Reshaping a minibinder against Peptidase M15

A tyrosine stood at the centre of the binding site on Peptidase M15 from Fretibacterium, presenting its aromatic ring from a beta strand, with loop phenylalanines and basic side chains nearby. A 63-residue minibinder was modelled against this surface. All structures and binding outcomes described here came from computation, and none was measured.

The target sequence: MGDLTEHFSRHELACRCGCGLFNARGRLLATLEAIRKAVGKSVHIESGCRCAEKNADIGGKPDSGHLTGEAADIWVEGLSNRDLGVVIKDLHRRKLLPYLRYCYLIRGRTTTRVHVGVDEKPRRGVFGF

The starting binder: MEKKRFRVEVNGREYDINIERESEYFLTAYFEDENGNEIEFMFDGVSDDEALRRMKLFIREPH

Co-folded model of the target and the binder:
Amino acid sequence: MGDLTEHFSRHELACRCGCGLFNARGRLLATLEAIRKAVGKSVHIESGCRCAEKNADIGGKPDSGHLTGEAADIWVEGLSNRDLGVVIKDLHRRKLLPYLRYCYLIRGRTTTRVHVGVDEKPRRGVFGF
Amino acid sequence: MEKKRFRVEVNGREYDINIERESEYFLTAYFEDENGNEIEFMFDGVSDDEALRRMKLFIREPH
Repeated sequence: MGDLTEHFSRHELACRCGCGLFNARGRLLATLEAIRKAVGKSVHIESGCRCAEKNADIGGKPDSGHLTGEAADIWVEGLSNRDLGVVIKDLHRRKLLPYLRYCYLIRGRTTTRVHVGVDEKPRRGVFGF
Repeated sequence: MEKKRFRVEVNGREYDINIERESEYFLTAYFEDENGNEIEFMFDGVSDDEALRRMKLFIREPH
């Protein structure tokens, strides 16, 4: 049980730098909850909200959705990120993620994760599909 | 599996966009960003040209 939504707590989404920034949008949280329910196990937030300093430090773009509470990089233990991407794609096709705008895989030096990004309005298409 | 590679210029920077087609329906497209991360999209029912076009649009204005 999370302190923010059924499966998520504020600290999971807050900026990893420790500044306390938390601006996650409700439509992002709804998207994460739909994904969590579909996979049936914990969705780990590698990166959620980012303050400007943290975003710049890791090479994030100046118009990143992480700055505006509209993106999260996620992974699920025991599920490949490609399979997680397929689950998200299926949910989108079934119209269960109306605000999803971006979904793509990131393979970095130390971690792999799936980036999910949302928009203010329901979207017809998703960058990444 | 069919593999193609396109060198493109977006906002004054060159990228190699790789397209790997697994079937008539499924393809993946990926490139290495400025930070050394591999960014991969999983397209369904999309032509190679359309996938390339979408990847260039993403590089221009991504999130």

That tyrosine was the target's Y104, and the binder's I39, F41 and F58 gathered against it. The binder's fourth strand ran alongside, with E38, E40 and M42 making backbone hydrogen bonds to the target's R107, L105 and G128, respectively. Each mutant was built from and compared with the best design so far, called the incumbent.

The first mutant, F26L with F43Q, came out behind in the prediction. The binder's F26 had only grazed the target, but F43 had rested on target G128 and F129, and glutamine kept only F129. Trading that ring for a polar amide was the likelier cost, though the changes were not tested separately.

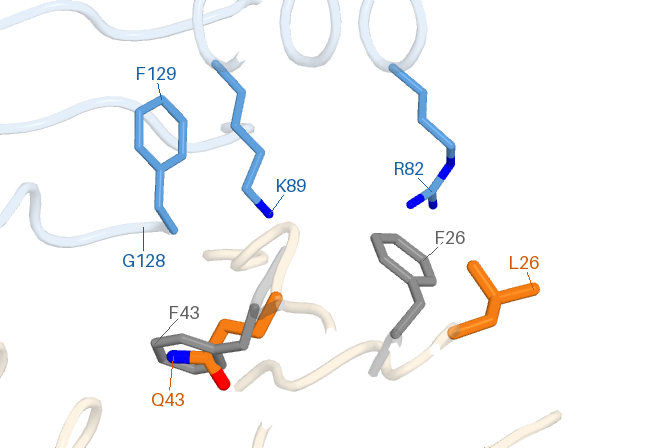
F43Q and F26L are shown near target R82, K89, G128 and F129, with old side chains gray, new ones orange and target residues blue. Each close-up shows one of several predicted models, with close polar atoms joined by dashes; some don't hold up in repeat predictions, and the text doesn't count them.

E38F, F41T and H63T together lowered predicted affinity. Binder position 38 kept its backbone bond to target R107 but lost the salt bridge. Threonine at 41 hydrogen-bonded to target G128 while giving up Y104 and F127, and threonine at 63 stayed against target Y102 without the backbone bonds to Y104 and H115. Any of these losses could have mattered.

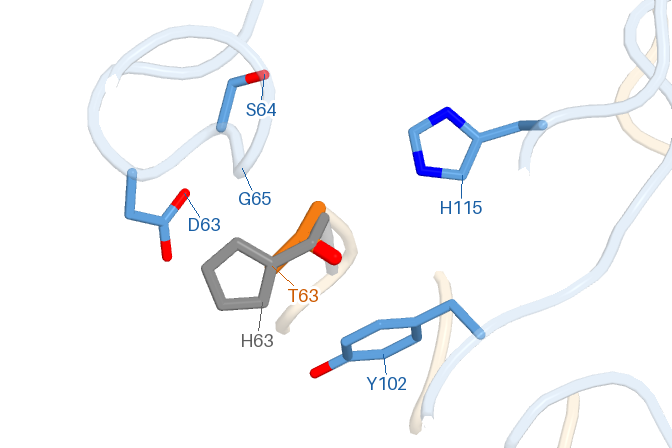
H63T is shown with target D63, G65, Y102 and H115.

The mutant with T28Q, M42W and D44Q underperformed badly in silico. In the incumbent, M42 lay against target R82, G85 and L105, D44 formed salt bridges with target K89 and R93, and T28 had no lasting contact. The mutant could not be placed reliably on the target, so there were no new contacts to explain the drop.

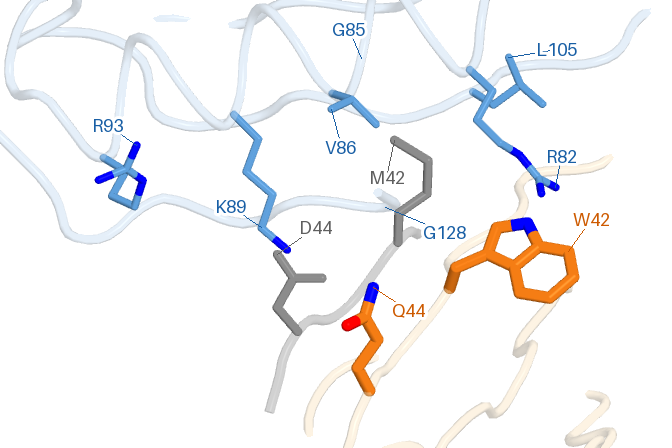
M42W and D44Q are shown with target R82, G85, K89, R93 and L105.

Pairing M42W with E34Y left predicted affinity about level, and the starting design remained the incumbent. Tryptophan preserved methionine's contacts and backbone bonds and also reached target Y104 and V114, while the new tyrosine found no steady partner. Position 42 apparently had room for a large ring, which cast suspicion on D44Q, T28Q or their combination with tryptophan in the previous mutant.

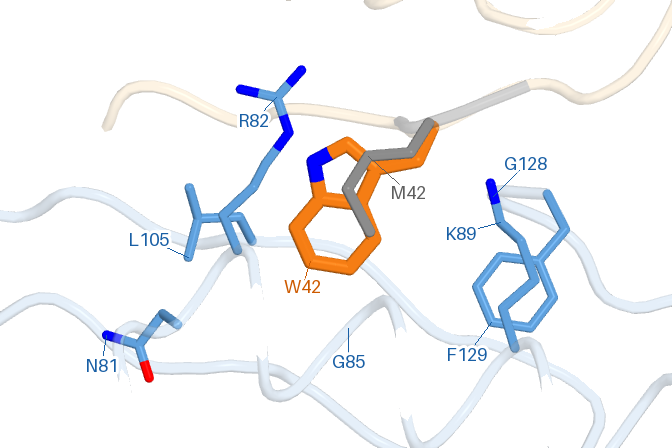
M42W is shown among target R82, G85, K89, L105 and G128.

V46I with L57A was neutral in the prediction and was not kept. Binder loop position 46 had no stable contact with either side chain, and helix position 57 only brushed target F127 as leucine or alanine. The binder's P62 slipped off target K61 at no evident cost.

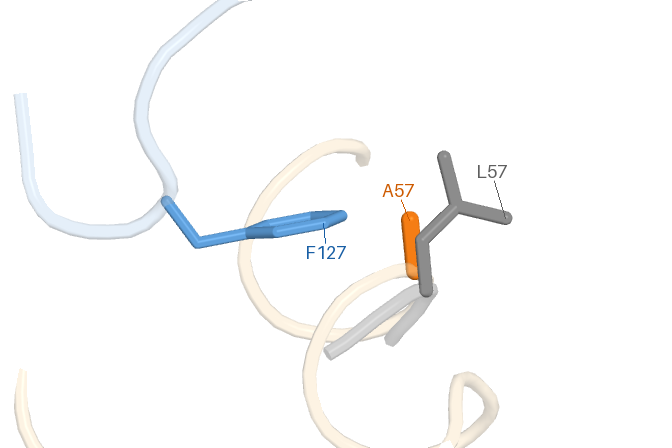
L57A is shown beside target F127.

E2R, T28F and E61H together outperformed the incumbent in silico, and all were carried forward. On the binder's third strand, F28 now lay against target R82, where threonine had made no steady contact. An aromatic face can pair well with arginine's flat, charged end. R82 also switched its salt bridge from binder E22 to E20. Neither R2 nor H61 of the binder held on to the target, but both replaced negative charges, so the gain could not be assigned to the new ring alone.

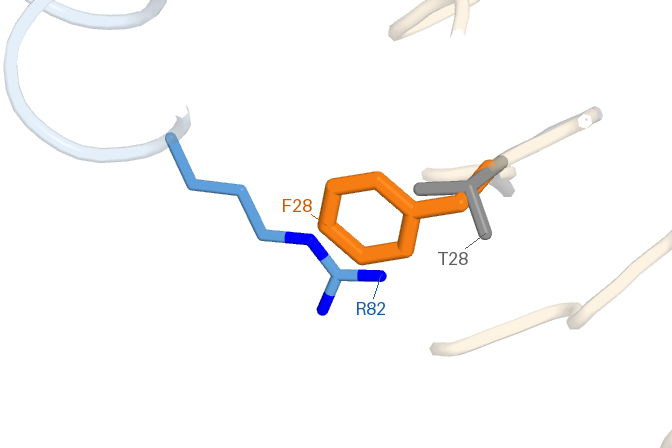
T28F is shown beside target R82.

The predicted effect of M42V, F43N and R54V was strongly negative. These changes replaced the methionine against target G85 and L105, the ring against G128 and F129, and the helix arginine that bonded to the F129 backbone. No trustworthy binding arrangement emerged, perhaps because so much neighbouring support was removed at once.

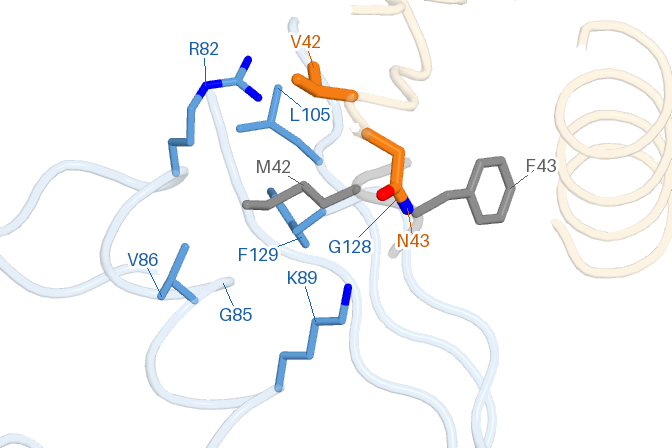
M42V and F43N are shown with target G85, K89, L105, G128 and F129.

With F28L, E34K and F43E, predicted affinity was much lower. Leucine lost the contact with target R82. The incumbent's E34 had formed a salt bridge with target K61, which a like-charged lysine could not supply. Glutamate at 43 held target F129 but lost G128, as glutamine had, suggesting that this loop was better matched by a ring than by a polar side chain.

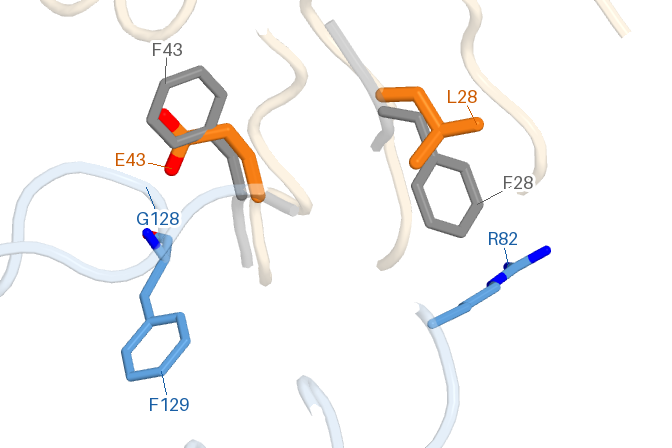
F43E and F28L are shown with target R82, G128 and F129.

R2E, K4R and F28T roughly tied with the incumbent in the prediction and were not adopted. Binder positions 2 and 4 made no steady contact, while target R82 lost both the ring at binder position 28 and its salt bridge to E20. Undoing two of the accepted changes thus cost little. The retained E61H may have mattered, or K4R may have compensated, but the contacts did not settle it.

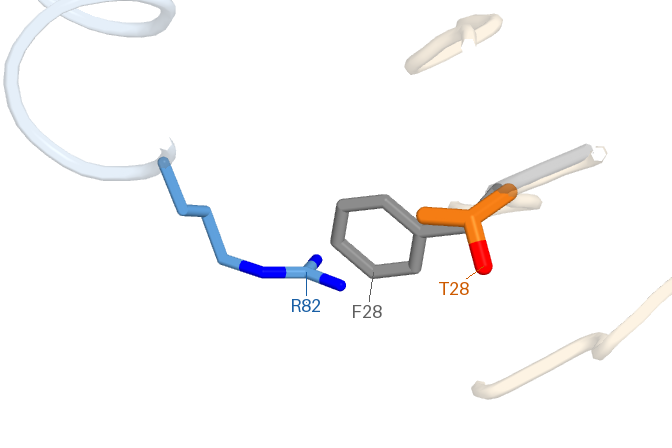
F28T is shown next to target R82.

The combination of I39L, F41W and H63F came out far behind in the prediction. Leucine at 39 kept target I106 but lost Y104, whereas tryptophan at 41 retained phenylalanine's partners. At the binder's C-terminus, F63 touched target D63 and Y102 but lacked the hydrogen bonds to Y102 and H115. Hydrophobic character alone seemed insufficient, with exact shape or polar bonding also counting.

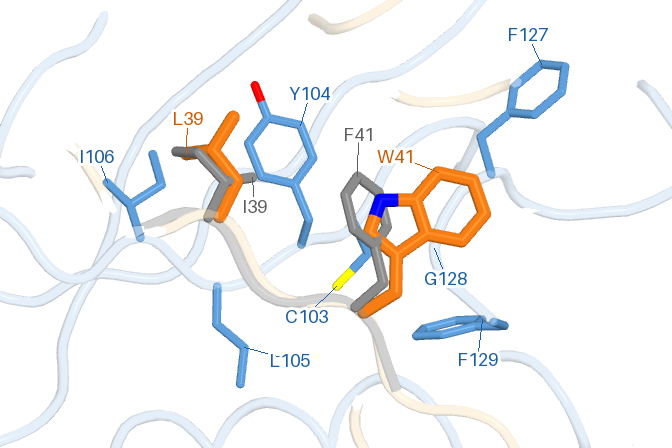
F41W and I39L are shown with target Y104, I106, F127 and G128.

M1G, D44T and L57A had a negative predicted effect. The binder's first residue had no steady contact, and L57A had already appeared in a neutral mutant. That left D44T as the likeliest cause: threonine still leaned on target K89 but had no charge with which to form the salt bridge.

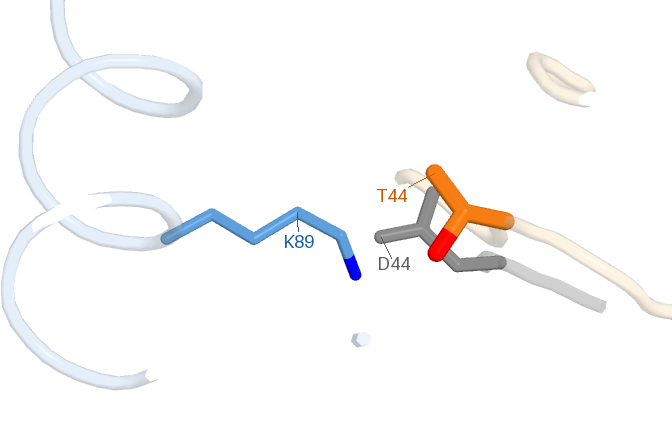
D44T is shown beside target K89.

Predicted affinity fell sharply with N35D, F41I and D44N. Aspartate at 35, lacking asparagine's donor group, lost the hydrogen bond to the backbone of target G59. Isoleucine at 41 no longer reached target F127, and asparagine at 44 offered K89 a hydrogen bond in place of a salt bridge. The unchanged binder M42 also lost its backbone bond to target G128, suggesting that this end of the strand had loosened.

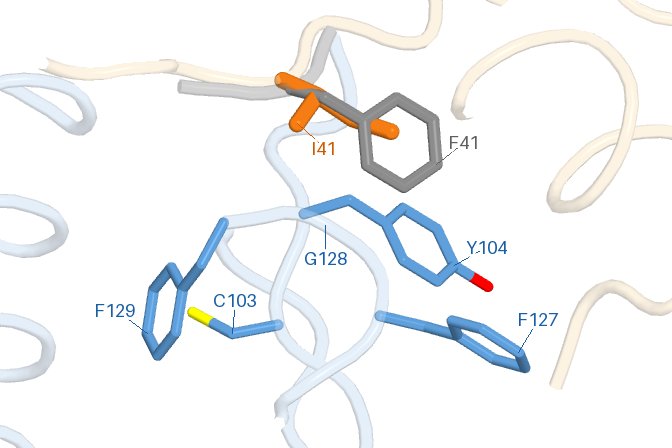
F41I is shown with target Y104, F127, G128 and F129.

A mutant carrying E20I, D44E and H63R underperformed in silico. Isoleucine gave up the salt bridge to target R82, and the longer acid at 44 paired with target R93 instead of K89. Arginine at 63 gained a salt bridge to target E70 and a bond to the target's D63 backbone, but lost the hydrogen bond to Y102. Meanwhile, binder M42 lost its backbone bonds to target K89 and G128. The new pairings apparently did not repay those losses.

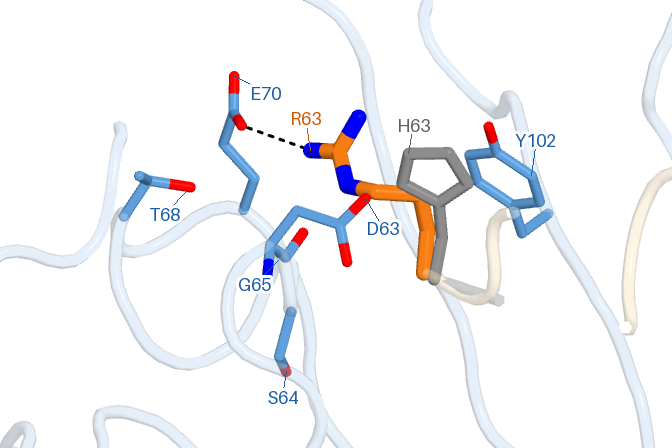
H63R is shown with target D63, G65, E70 and Y102.

E20D with M55A came out ahead in the prediction and became the incumbent. The shorter acid on the binder's second strand lost its salt bridge to target R82, and helix position 55 had no steady target contact before or after. The contacts did not explain this gain. An effect on the binder's own fold was possible, but neither change was tested alone.

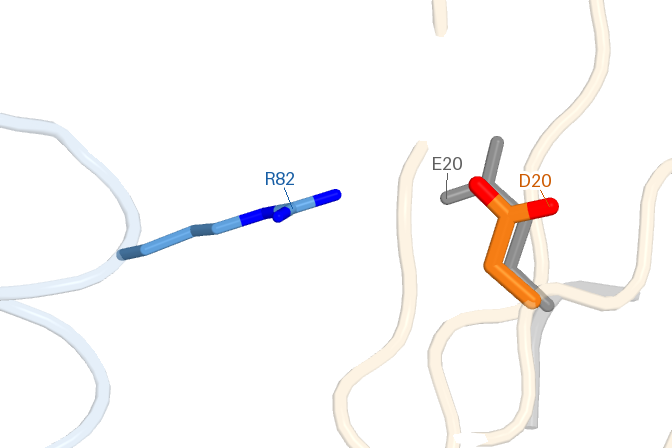
E20D is shown near target R82.

For F28T, F43Y and P62R, predicted affinity was lower. Threonine at 28 only skimmed target R82, though the same change had been tolerated earlier. Tyrosine at 43 kept target G128 and F129, and arginine at 62 stayed against target K61. The added hydroxyl, the loss of proline's rigidity or a positive charge beside lysine might each have hurt, and the contacts did not distinguish among them.

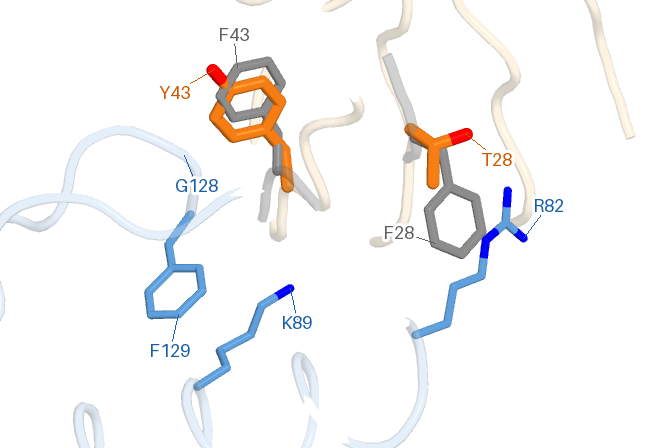
F43Y and F28T are shown with target R82, K89, G128 and F129.

F28Y, F41Q and H63T underperformed by a wide margin in silico. Tyrosine preserved the contact with target R82, so the other changes looked more responsible. Glutamine at 41 lost target Y104 and F127, while threonine at 63 lost the backbone bond to target H115 and made only glancing contact with Y102. Both losses left target aromatic rings with less cover.

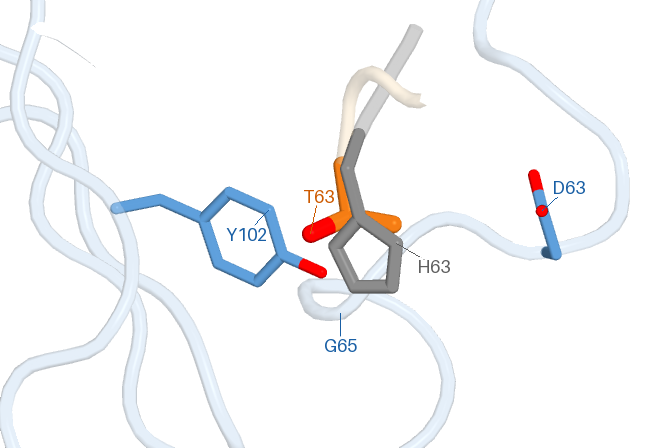
H63T is shown near target D63, G65 and Y102.

E34P and V46I left predicted affinity essentially unchanged, so the incumbent stood. Proline removed the salt bridge to target K61, and binder position 46 again had no steady partner. That loop charge pair appeared dispensable, as salt bridges exposed to water often are.

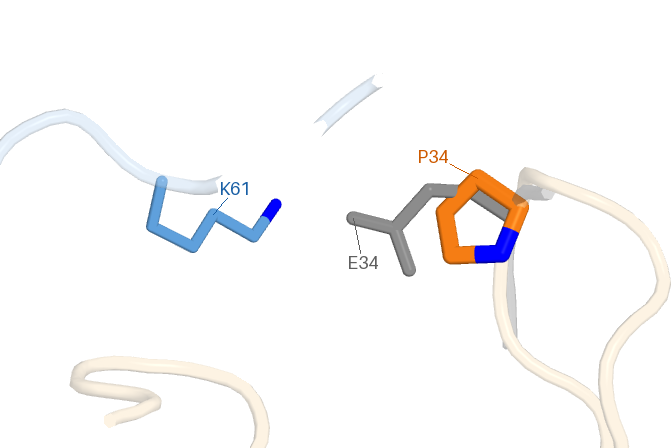
E34P is shown beside target K61.

The predicted effect of M42F with H63R was large and negative. Phenylalanine kept the backbone bonds at 42 and traded target V86 for R82, C103, Y104 and F129, but binder F41 came away from target F127. Arginine at 63 remained on target Y102 and lost the backbone bond to H115. Since tryptophan had been tolerated at 42, bulk alone was a poor explanation, and the loss of histidine or phenylalanine's particular fit seemed more plausible.

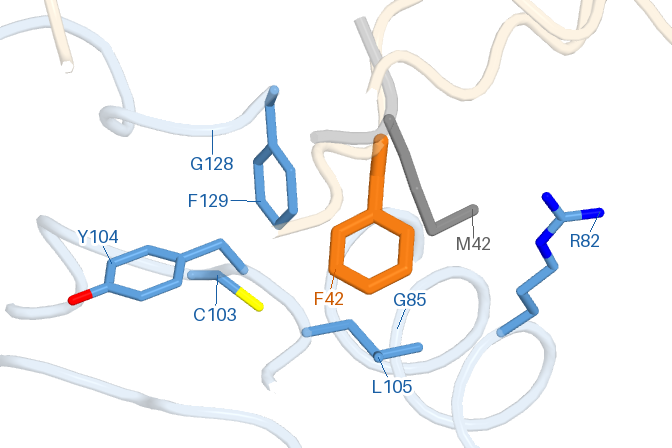
M42F is shown among target R82, G85, C103, Y104, L105 and F129.

F28V, E38P and I39L came out far behind in the prediction. In the incumbent, these positions had engaged target R82, then R107, then Y104 and I106, but the mutant had no dependable placement. Proline lacks the backbone NH used in strand pairing, so E38P may have disrupted the bonding to target R107. I39L had also appeared in an earlier steep decline and could have contributed.

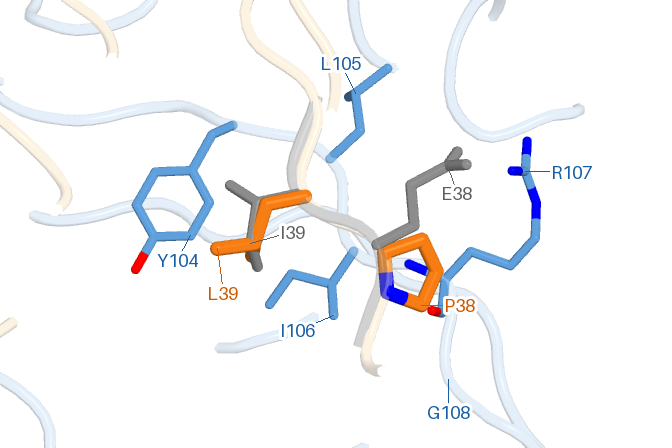
E38P and I39L are shown with target Y104, L105, I106 and R107, with the mutant laid onto the incumbent's pose.

The best design overall carried E2R, E20D, T28F, M55A and E61H. It came out far ahead of the starting binder in the prediction, with a confidently modelled interface.

Its sequence: MRKKRFRVEVNGREYDINIDRESEYFLFAYFEDENGNEIEFMFDGVSDDEALRRAKLFIRHPH

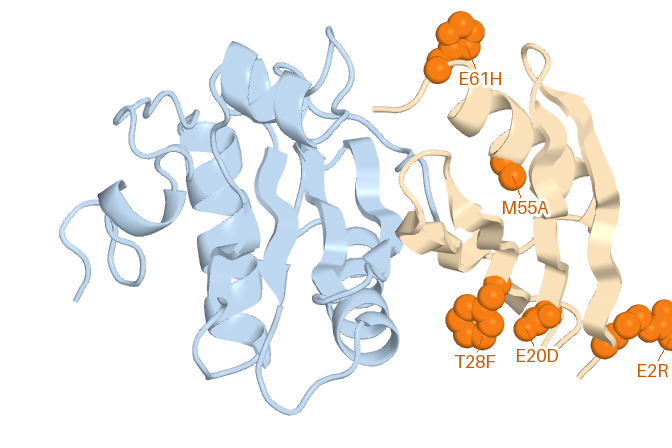
The whole final complex is shown with the target pale blue, the binder pale orange and the side chains that differ from the start as orange spheres.

The predictions favored a binder that kept its fourth strand intact, with the backbones of positions 38, 40 and 42 paired to target R107, L105 and G128. Along that strand they favored isoleucine at 39 against target Y104 and I106, phenylalanine at 41 against Y104 and F127, phenylalanine at 43 against G128 and F129, and a short acid at 44 for K89. Methionine suited position 42, although tryptophan was tolerated. Beyond the strand, they favored histidine at binder position 63, beside target Y102 and H115. The binder's F58 also covered target Y104 and F127, but was never varied. Because changes came in groups, these preferences remained inferences.

The changes to avoid, by the same predictions, were proline in the pairing strand, polar replacements at 41 or 43, and loss of the binder's D44 or H63. Even conservative swaps at 39, 41 and 43 appeared only in mutants that fell behind. A ring at 28 against target R82 and an acid at 34 near target K61 looked acceptable but optional. The predicted gains came from changes at the rim of the interface or away from it, while the residues at its centre stayed as they began.